# Fitting a minibinder to a bacterial dehydratase

The binder covers a largely helical surface of a bacterial dehydratase, where nonpolar side chains lie among arginines, with an aromatic loop at one side and a strand at the other. The starting design, a 63-residue minibinder, meets this surface with two helices.

Target sequence: MSARISYDEVSVGQQIAEEVVTLRRVDLLRYCGACSDFTGTHWNERIAKSVGLPNVISHGTLNIAVATRIVSDWLGDPAAVLGYDVTRFSHPVVVPDDDEGGHMIVRAVVEDKADDRRAVIRLTAKTPDGKQVMGGARVSVQLA

Starting binder: GYYRELSREEIEELARRFYAKNKEEINRLFPGLSDEEKEALLAEIFEEGEREYGRYPKMYFNR

Predicted starting complex, target first:
């Protein structure tokens, strides 16, 4: 039986999570397979550099997927995630092929509470040097 | 949705196609493996990706 977060126990402005996400080169290749997006900038260092990137970068959709998983983990019930939205992918997460990989710091805050015991979780993601990874990122959730 | 759940057989086909289309680059990344070993490695990587991401439905923000 999954734990559920009660609507009455959640407050607007509450930070529900802050997590450093580490992505390694193999994680990007795993995601290429899962989403069928094999654009070379996500797995081929030579191609990424040829188009002016410092190295391979994660997919924007991977960044929002991992950030959303943080919310579903907090809820204890993946079915409680109703949807997500993102306005833009701003700065890429650069992922060198080494043991350190690339990182983004993900913060999740309750932005709004709504009818039918729902809430909107705002996601922010930044590189360690403070660059915004995505803009307007939100997850709609069903609370108990 | 964007993510789809693939059978093992579909994953193996994806690995074969990806290797066939990108042989030169993959050979540089994994020297010393046979064609079959490279295909198997890619299939395992893609199966891991399917387990991690393939079960997520396409999600739209609802109000």
């Amino acid at each position: 039986m999954s734990a559920r977060i009660s609507y009455d126990e959640v407050s607007v402005g509450q930070q529900i999570a802050e997590e450093v996400v580490t992505l390694r080169r193999v994680d990007l290749l795993r995601y290429c397979g899962a989403c069928s997006d094999f654009t070379g900038t996500h797995w081929n260092e030579r191609i990424a550099k040829s188009v002016g990137l410092p190295n391979v970068i994660s997919h924007g959709t991977l960044n929002i997927a991992v950030a959303t998983r943080i919310v579903s983990d907090w809820l204890g019930d993946p079915a409680a995630v109703l949807g997500y939205d993102v306005t833009r992918f701003s700065h890429p997460v650069v992922v060198p092929d080494d043991d350190e990989g690339g990182h983004m710091i993900v913060r999740a805050v309750v932005e709004d509470k709504a009818d039918d015991r729902r809430a909107v979780i705002r996601l922010t993601a930044k590189t360690p040097d403070g660059k915004q990874v995505m803009g307007g990122a939100r997850v709609s959730v069903q609370l108990a | 949705g964007y993510y789809r759940e693939l059978s093992r057989e579909e994953i193996e086909e994806l690995a074969r196609r990806f290797y066939a289309k990108n042989k030169e680059e993959i050979n540089r990344l994994f020297p010393g493996l046979s064609d079959e070993e490279k295909e198997a490695l890619l299939a395992e990587i893609f199966e891991e990706g399917e387990r991690e991401y393939g079960r997520y439905p396409k999600m739209y923000f609802n109000r």

All structures and binding outcomes here are computed, and none has been checked by experiment. Each round makes substitutions in the running best, which is initially the starting design.

## The middle of the second helix

Problem 1. Is F to T at position 46 a predicted improvement or a regression in binding?

Solution. A regression. The binder's F46 rests against target G33 and F38, whereas the variant cannot be placed reliably. Glycine leaves room for a large ring, and threonine is probably too small to fill it.

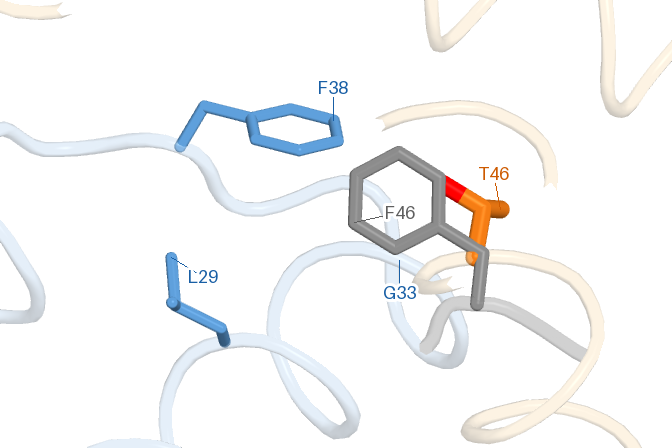
F to T at position 46, with the old side chain gray, the new one orange, and target L29, G33 and F38 blue. Throughout, dashed lines are the polar contacts of just the one model drawn; the text counts only contacts that most of the models share.

Problem 2. Is it correct to say that Y to T at position 53 outperforms the running best in modelled binding?

Solution. No, it underperforms. The binder's Y53 lies against target Y31, A34 and L62, and with threonine no dependable binding arrangement emerges. This patch seems to need a larger nonpolar surface.

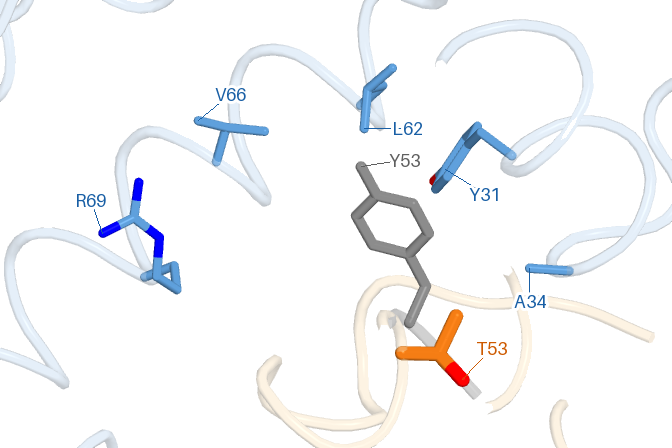
Y to T at position 53, beside target Y31, A34 and L62.

Problem 3. What is the predicted effect on binding of I to F at position 45, E to D at position 52 and F to L at position 61?

Solution. Negative. Beforehand, binder I45 touches target V26, L29 and R30, binder E52 pairs with target R69, and binder F61 has no steady partner. The variant's placement is uncertain, and no single substitution can be blamed.

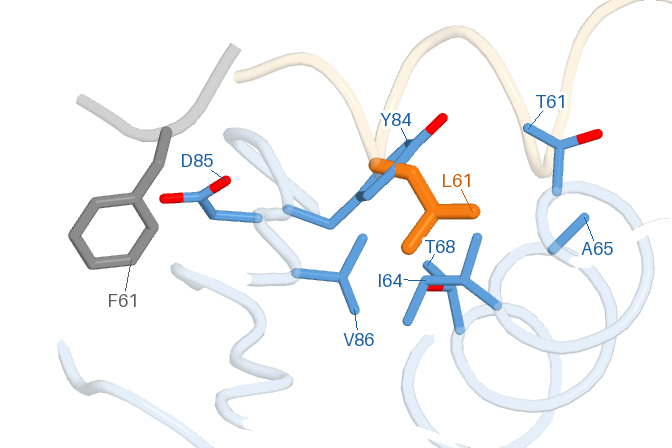
F to L at position 61, overlaid on the earlier pose near target T61, I64 and Y84.

## The opening loop and the far end of the second helix

Problem 4. After L to K at position 6 and M to L at position 59, how well is the design expected to bind?

Solution. Probably better than before, so both carry forward. Binder L6 only grazes target G33, while lysine hydrogen-bonds to the backbone of target G33 and A34. Position 59 gives up its contacts with target V81, G83 and Y84, and the binder shifts. The new bonds may help, but their effect is not isolated.

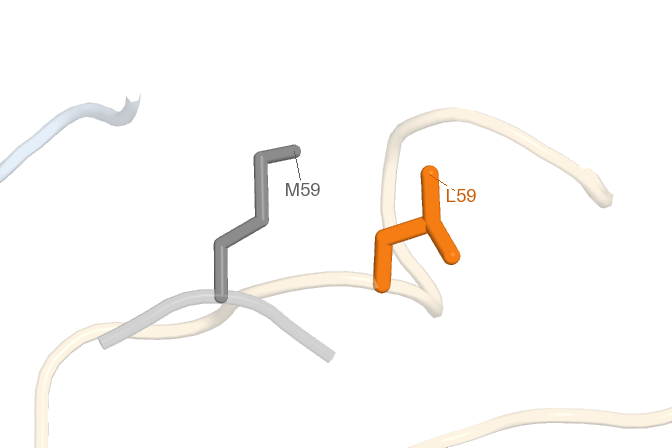
M to L at position 59, with the old binder overlaid on the new pose and no target residue near enough to draw.

Problem 5. Are E to R at position 52, R to F at position 55 and F to V at position 61 expected to increase affinity?

Solution. Yes, a large increase is expected, and all three are kept. Position 52 trades a salt bridge with target R69 for one with target D27, despite lying against the like-charged target R30. Binder F55 brushes target P78, and position 61 exchanges packing against target T61 for a backbone hydrogen bond with target Y84. Binder Y56 also gains target T68 and S72, suggesting a broadly improved fit.

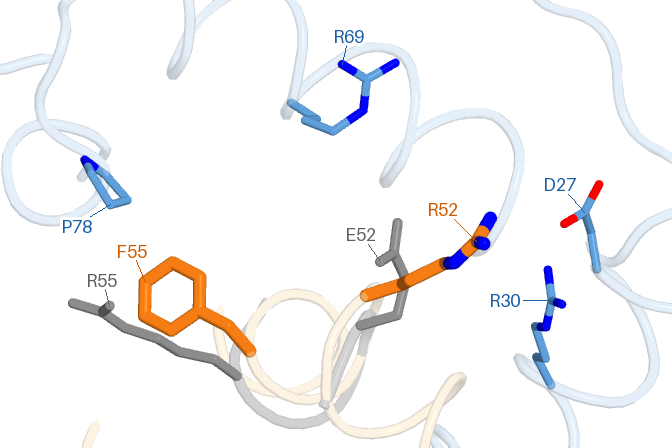
E to R at position 52 and R to F at position 55, with target D27, R30, R69 and P78.

Problem 6. Judging by predicted binding, would I regret ordering P to L at position 57 with Y to I at position 60?

Solution. No, predicted binding improves, and this becomes the running best. Binder L57 keeps proline's contacts with target Y31 and C35 and adds target A34. Binder I60 leaves target V86, keeps target Y84 and reaches target T61, I64 and A65. Leucine generally suits a helix better than proline, though either substitution could be responsible.

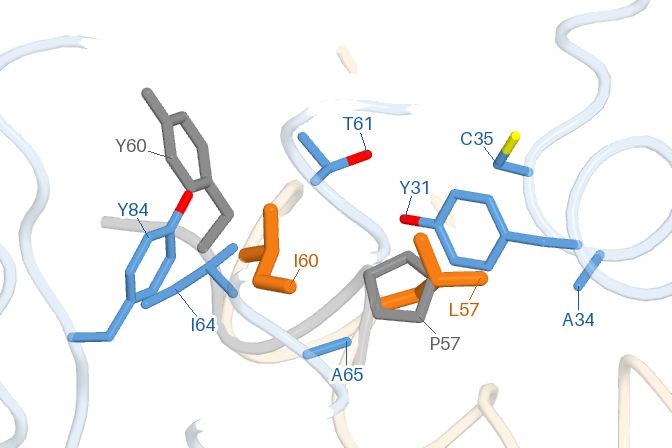
P to L at position 57 and Y to I at position 60, with target Y31, C35, I64 and Y84.

## Along the target's strand

Problem 7. For computed binding, is I to F at position 60 an improvement or a regression?

Solution. An improvement, and it carries forward. The ring leaves the target helix to lie against target Y84 and V86. Binder Y56 regains a backbone hydrogen bond to target Y84, and binder L59 touches that residue again. Phenylalanine plausibly seats this whole segment along the strand.

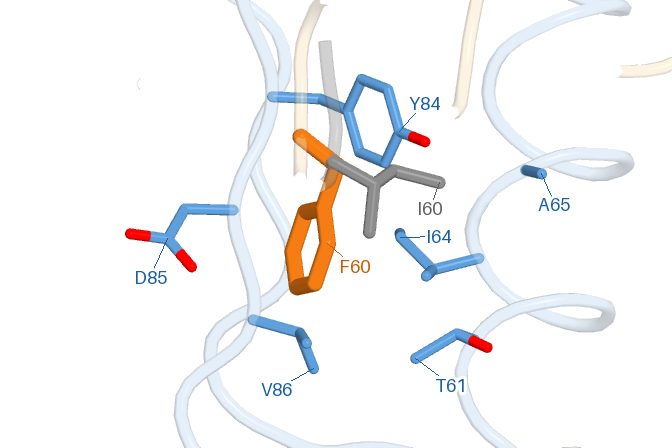
I to F at position 60, among target I64, A65, Y84 and V86.

Problem 8. Does R to N at position 63 outperform the running best in predicted binding?

Solution. No, it underperforms. Binder R63 forms a salt bridge with target D85, whereas the shorter, neutral asparagine only skims target G83. Binder Y56 and L59 also lose target Y84, so the charge pair may anchor its neighbours.

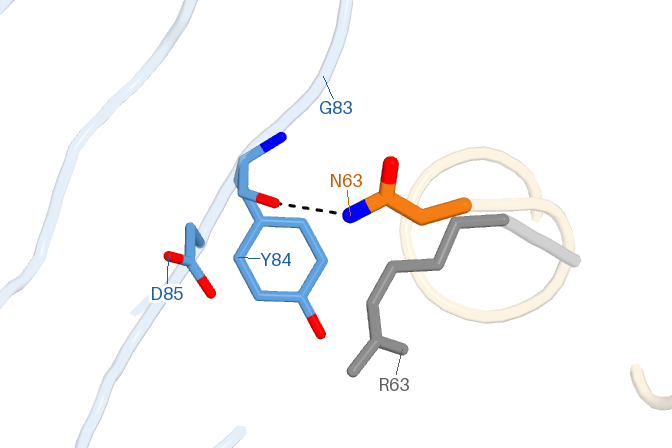
R to N at position 63, near target G83, Y84 and D85.

Problem 9. What does L to K at position 59 do for modelled binding?

Solution. Neutral, so leucine stays. Both side chains touch target Y84, and lysine replaces packing against target V81 with a hydrogen bond to its backbone, apparently an even trade.

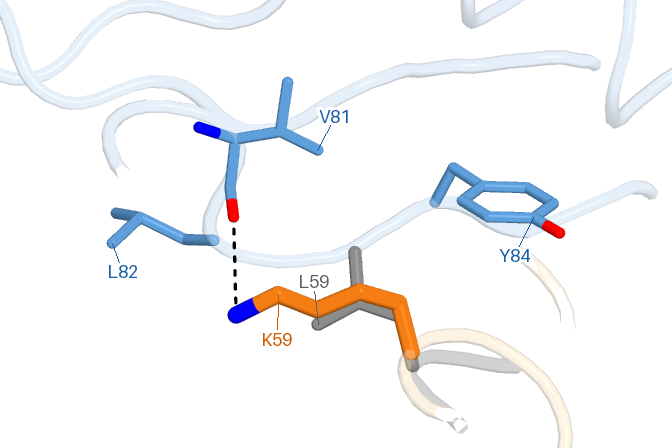
L to K at position 59, beside target V81, L82 and Y84.

Problem 10. After R to Q at position 52 and L to I at position 59, how well is the design predicted to bind?

Solution. Probably less well than before. Glutamine forfeits the salt bridge with target D27. Isoleucine keeps target V81 but swaps target Y84 for G83, and binder Y56 loses target Y84 too. Either set of losses could matter.

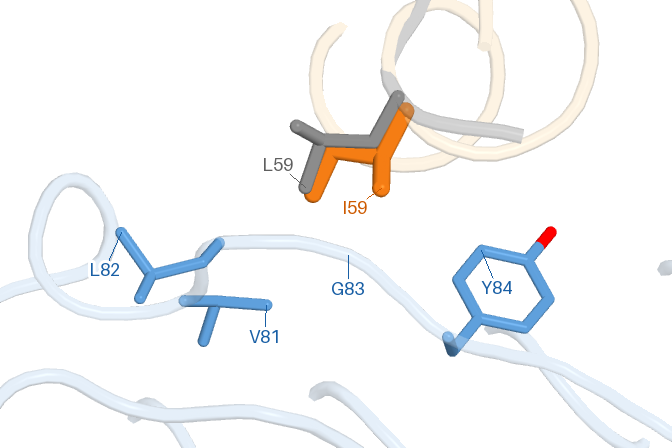
L to I at position 59, alongside target V81, G83 and Y84.

## Across the target's helices

Problem 11. Are F to V at position 18 and Y to M at position 53 expected to raise affinity?

Solution. No, a large decrease is expected. Binder F18 nestles among target L29, F38 and W43, while binder Y53 meets target Y31 and L62. With both rings gone, the binder has no reliable placement, probably because too much nonpolar packing is lost.

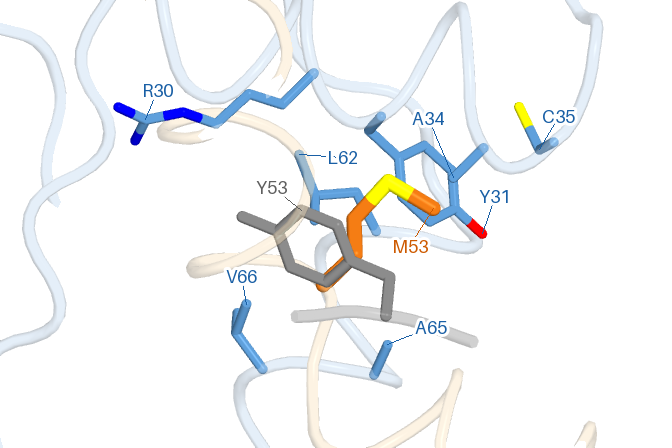
Y to M at position 53, overlaid on the earlier pose near target Y31, A34 and L62.

Problem 12. Going by the predictions, is Y to Q at position 56 something I'd regret ordering?

Solution. Probably, as modelled binding weakens. Binder Y56 contacts target A65, T68, R69 and Y84, with a hydrogen bond to target S72 and a backbone one to target Y84. Glutamine retains only target A65, suggesting that a polar tip cannot replace the broad ring.

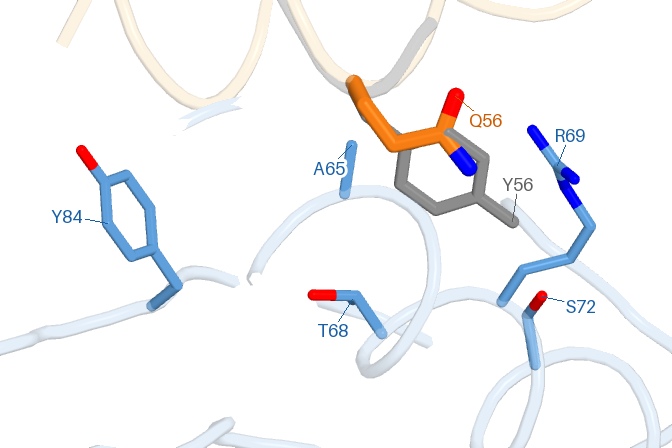
Y to Q at position 56, with target A65, T68, R69, S72 and Y84.

Problem 13. Do I to W at position 45, Y to T at position 53 and L to V at position 59 make an improvement or a regression in predicted binding?

Solution. A large regression. Tryptophan keeps isoleucine's partners, but threonine loses target L62, and valine exchanges target V81 and Y84 for G83. Threonine alone is harmful in round 2, so it probably contributes here.

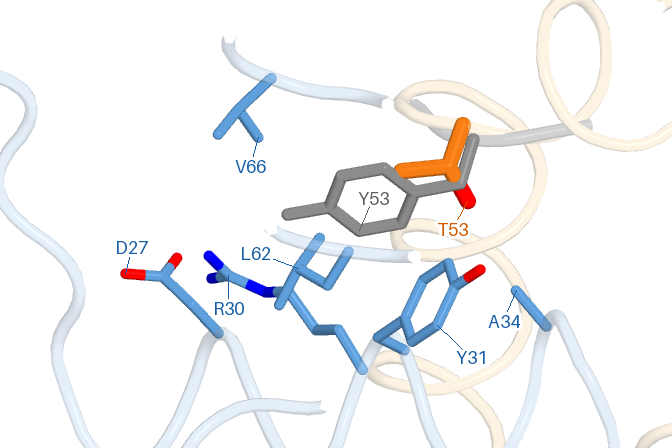
Y to T at position 53, near target Y31, L62 and V66.

Problem 14. Is it correct that I to L at position 45 with L to A at position 59 beats the running best in computed binding?

Solution. No, it underperforms. Leucine still meets target V26, L29 and R30, but alanine makes no lasting contact, and binder R63 loses its salt bridge with target D85. A looser hold on the strand is a plausible cause.

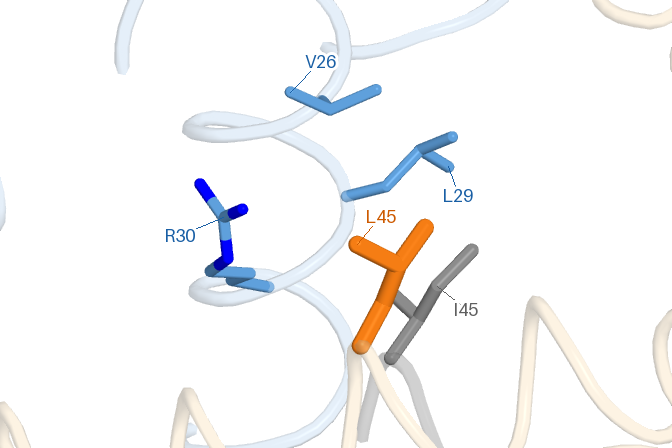
I to L at position 45, against target V26, L29 and R30.

Problem 15. What is the expected effect on binding of E to A at position 50?

Solution. Neutral, and glutamate stays. It only grazes target G33 and A34, and alanine still brushes the latter, so there seems little to lose. Meanwhile, binder K6 moves a hydrogen bond from target A34 to S36.

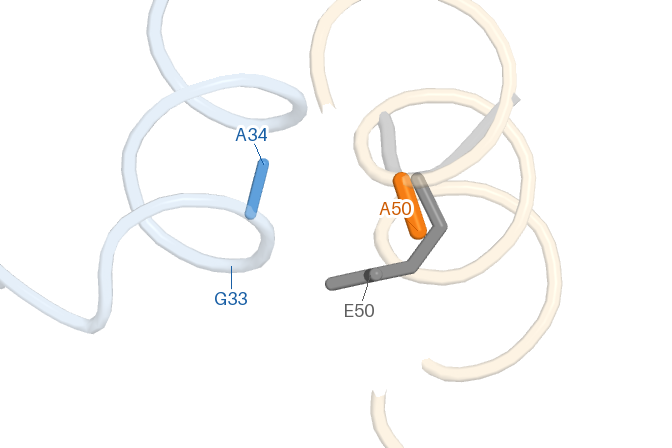
E to A at position 50, near target G33 and A34.

Problem 16. After F to Y at position 18 and Y to M at position 56, how well is the design expected to bind?

Solution. Probably far less well than before. Binder Y18 keeps phenylalanine's partners, but binder M56 holds only target A65 and T68, losing tyrosine's hydrogen bonds. This echoes round 12, although the added hydroxyl at position 18 may also carry a cost.

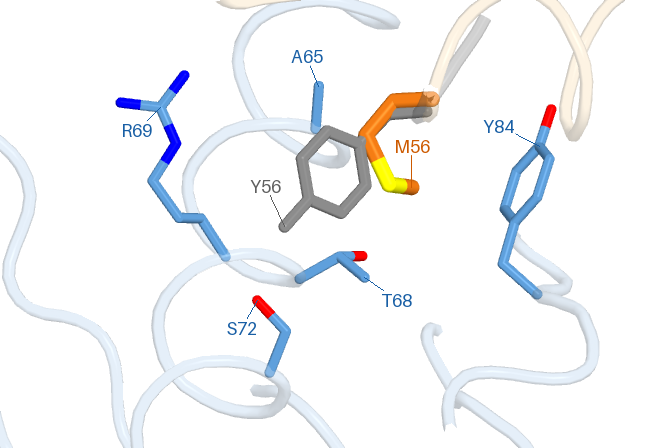
Y to M at position 56, with target A65, T68, S72 and Y84.

Problem 17. Is Y to E at position 53 expected to increase affinity?

Solution. No, a decrease is expected. Glutamate touches target Y31 and A34 and forms a salt bridge with target R69, but loses target L62. The new pairing probably cannot repay removing a ring and placing a charge in a largely nonpolar patch.

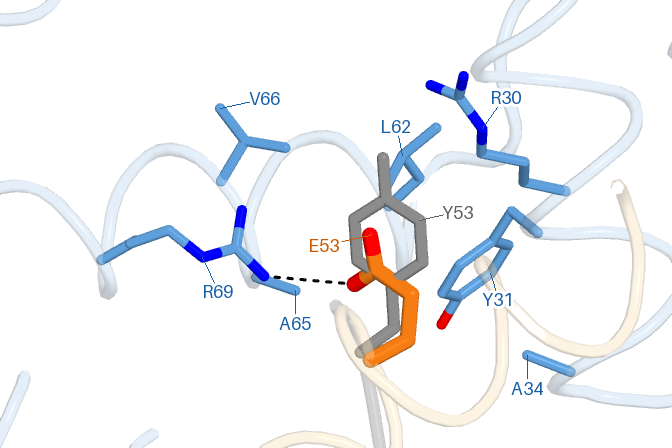
Y to E at position 53, among target Y31, A34, L62 and R69.

Problem 18. On predicted binding, would I regret ordering R to H at position 28 with L to D at position 57?

Solution. Probably, since predicted binding worsens. Histidine removes a close approach between binder R28 and the like-charged target R46. Aspartate hydrogen-bonds to target Y31 but loses target A34, and binder R63 no longer pairs with target D85. Putting a charge in leucine's nonpolar seat may outweigh any relief.

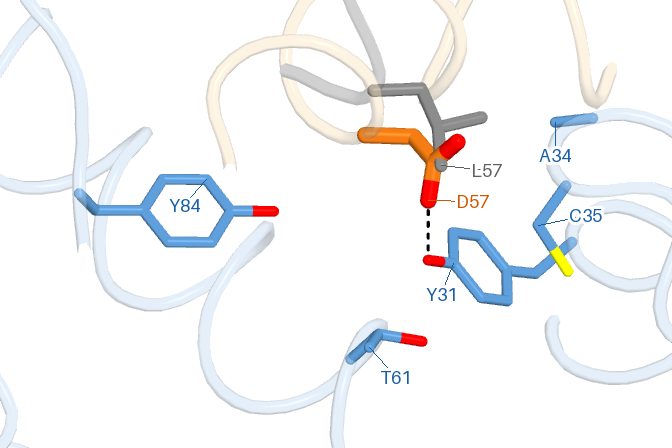
L to D at position 57, beside target Y31, A34 and C35.

## The whole interface

The overall best comes from round 7 and is predicted to bind far better than the start. It carries K6, R52, F55, L57, L59, F60 and V61.

Final binder: GYYREKSREEIEELARRFYAKNKEEINRLFPGLSDEEKEALLAEIFEEGERRYGFYLKLFVNR

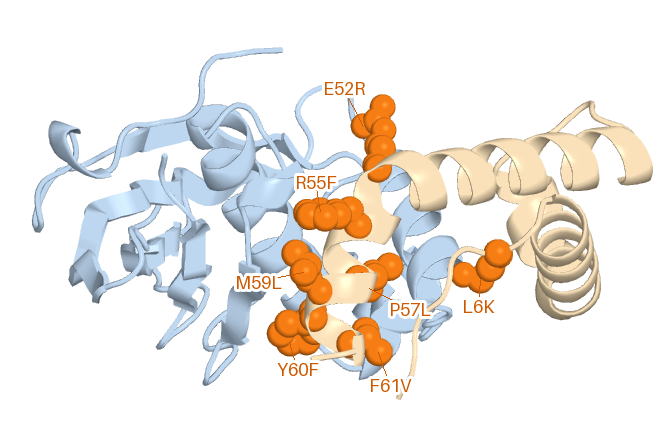
The final complex, with the target pale blue, the binder pale orange and side chains that differ from the start as orange spheres.

The predictions favor an aromatic core on the binder: F46 against target G33 and F38, Y53 against target Y31 and L62, Y56 spanning the target's helix and strand, and F60 against target Y84 and V86. Binder F18, I45 and L57 extend this nonpolar face, though they are tested only alongside other substitutions.

Around the core, the predictions favor long, positive side chains with specific partners: binder R63 with target D85 and, less certainly, binder R52 with target D27 and binder K6 with the target backbone. Position 50 tolerates alanine, and position 59 accepts leucine or lysine. They argue against replacing the core rings with smaller or charged side chains, even for a new salt bridge, and against changes that loosen the hold on target Y84 and D85.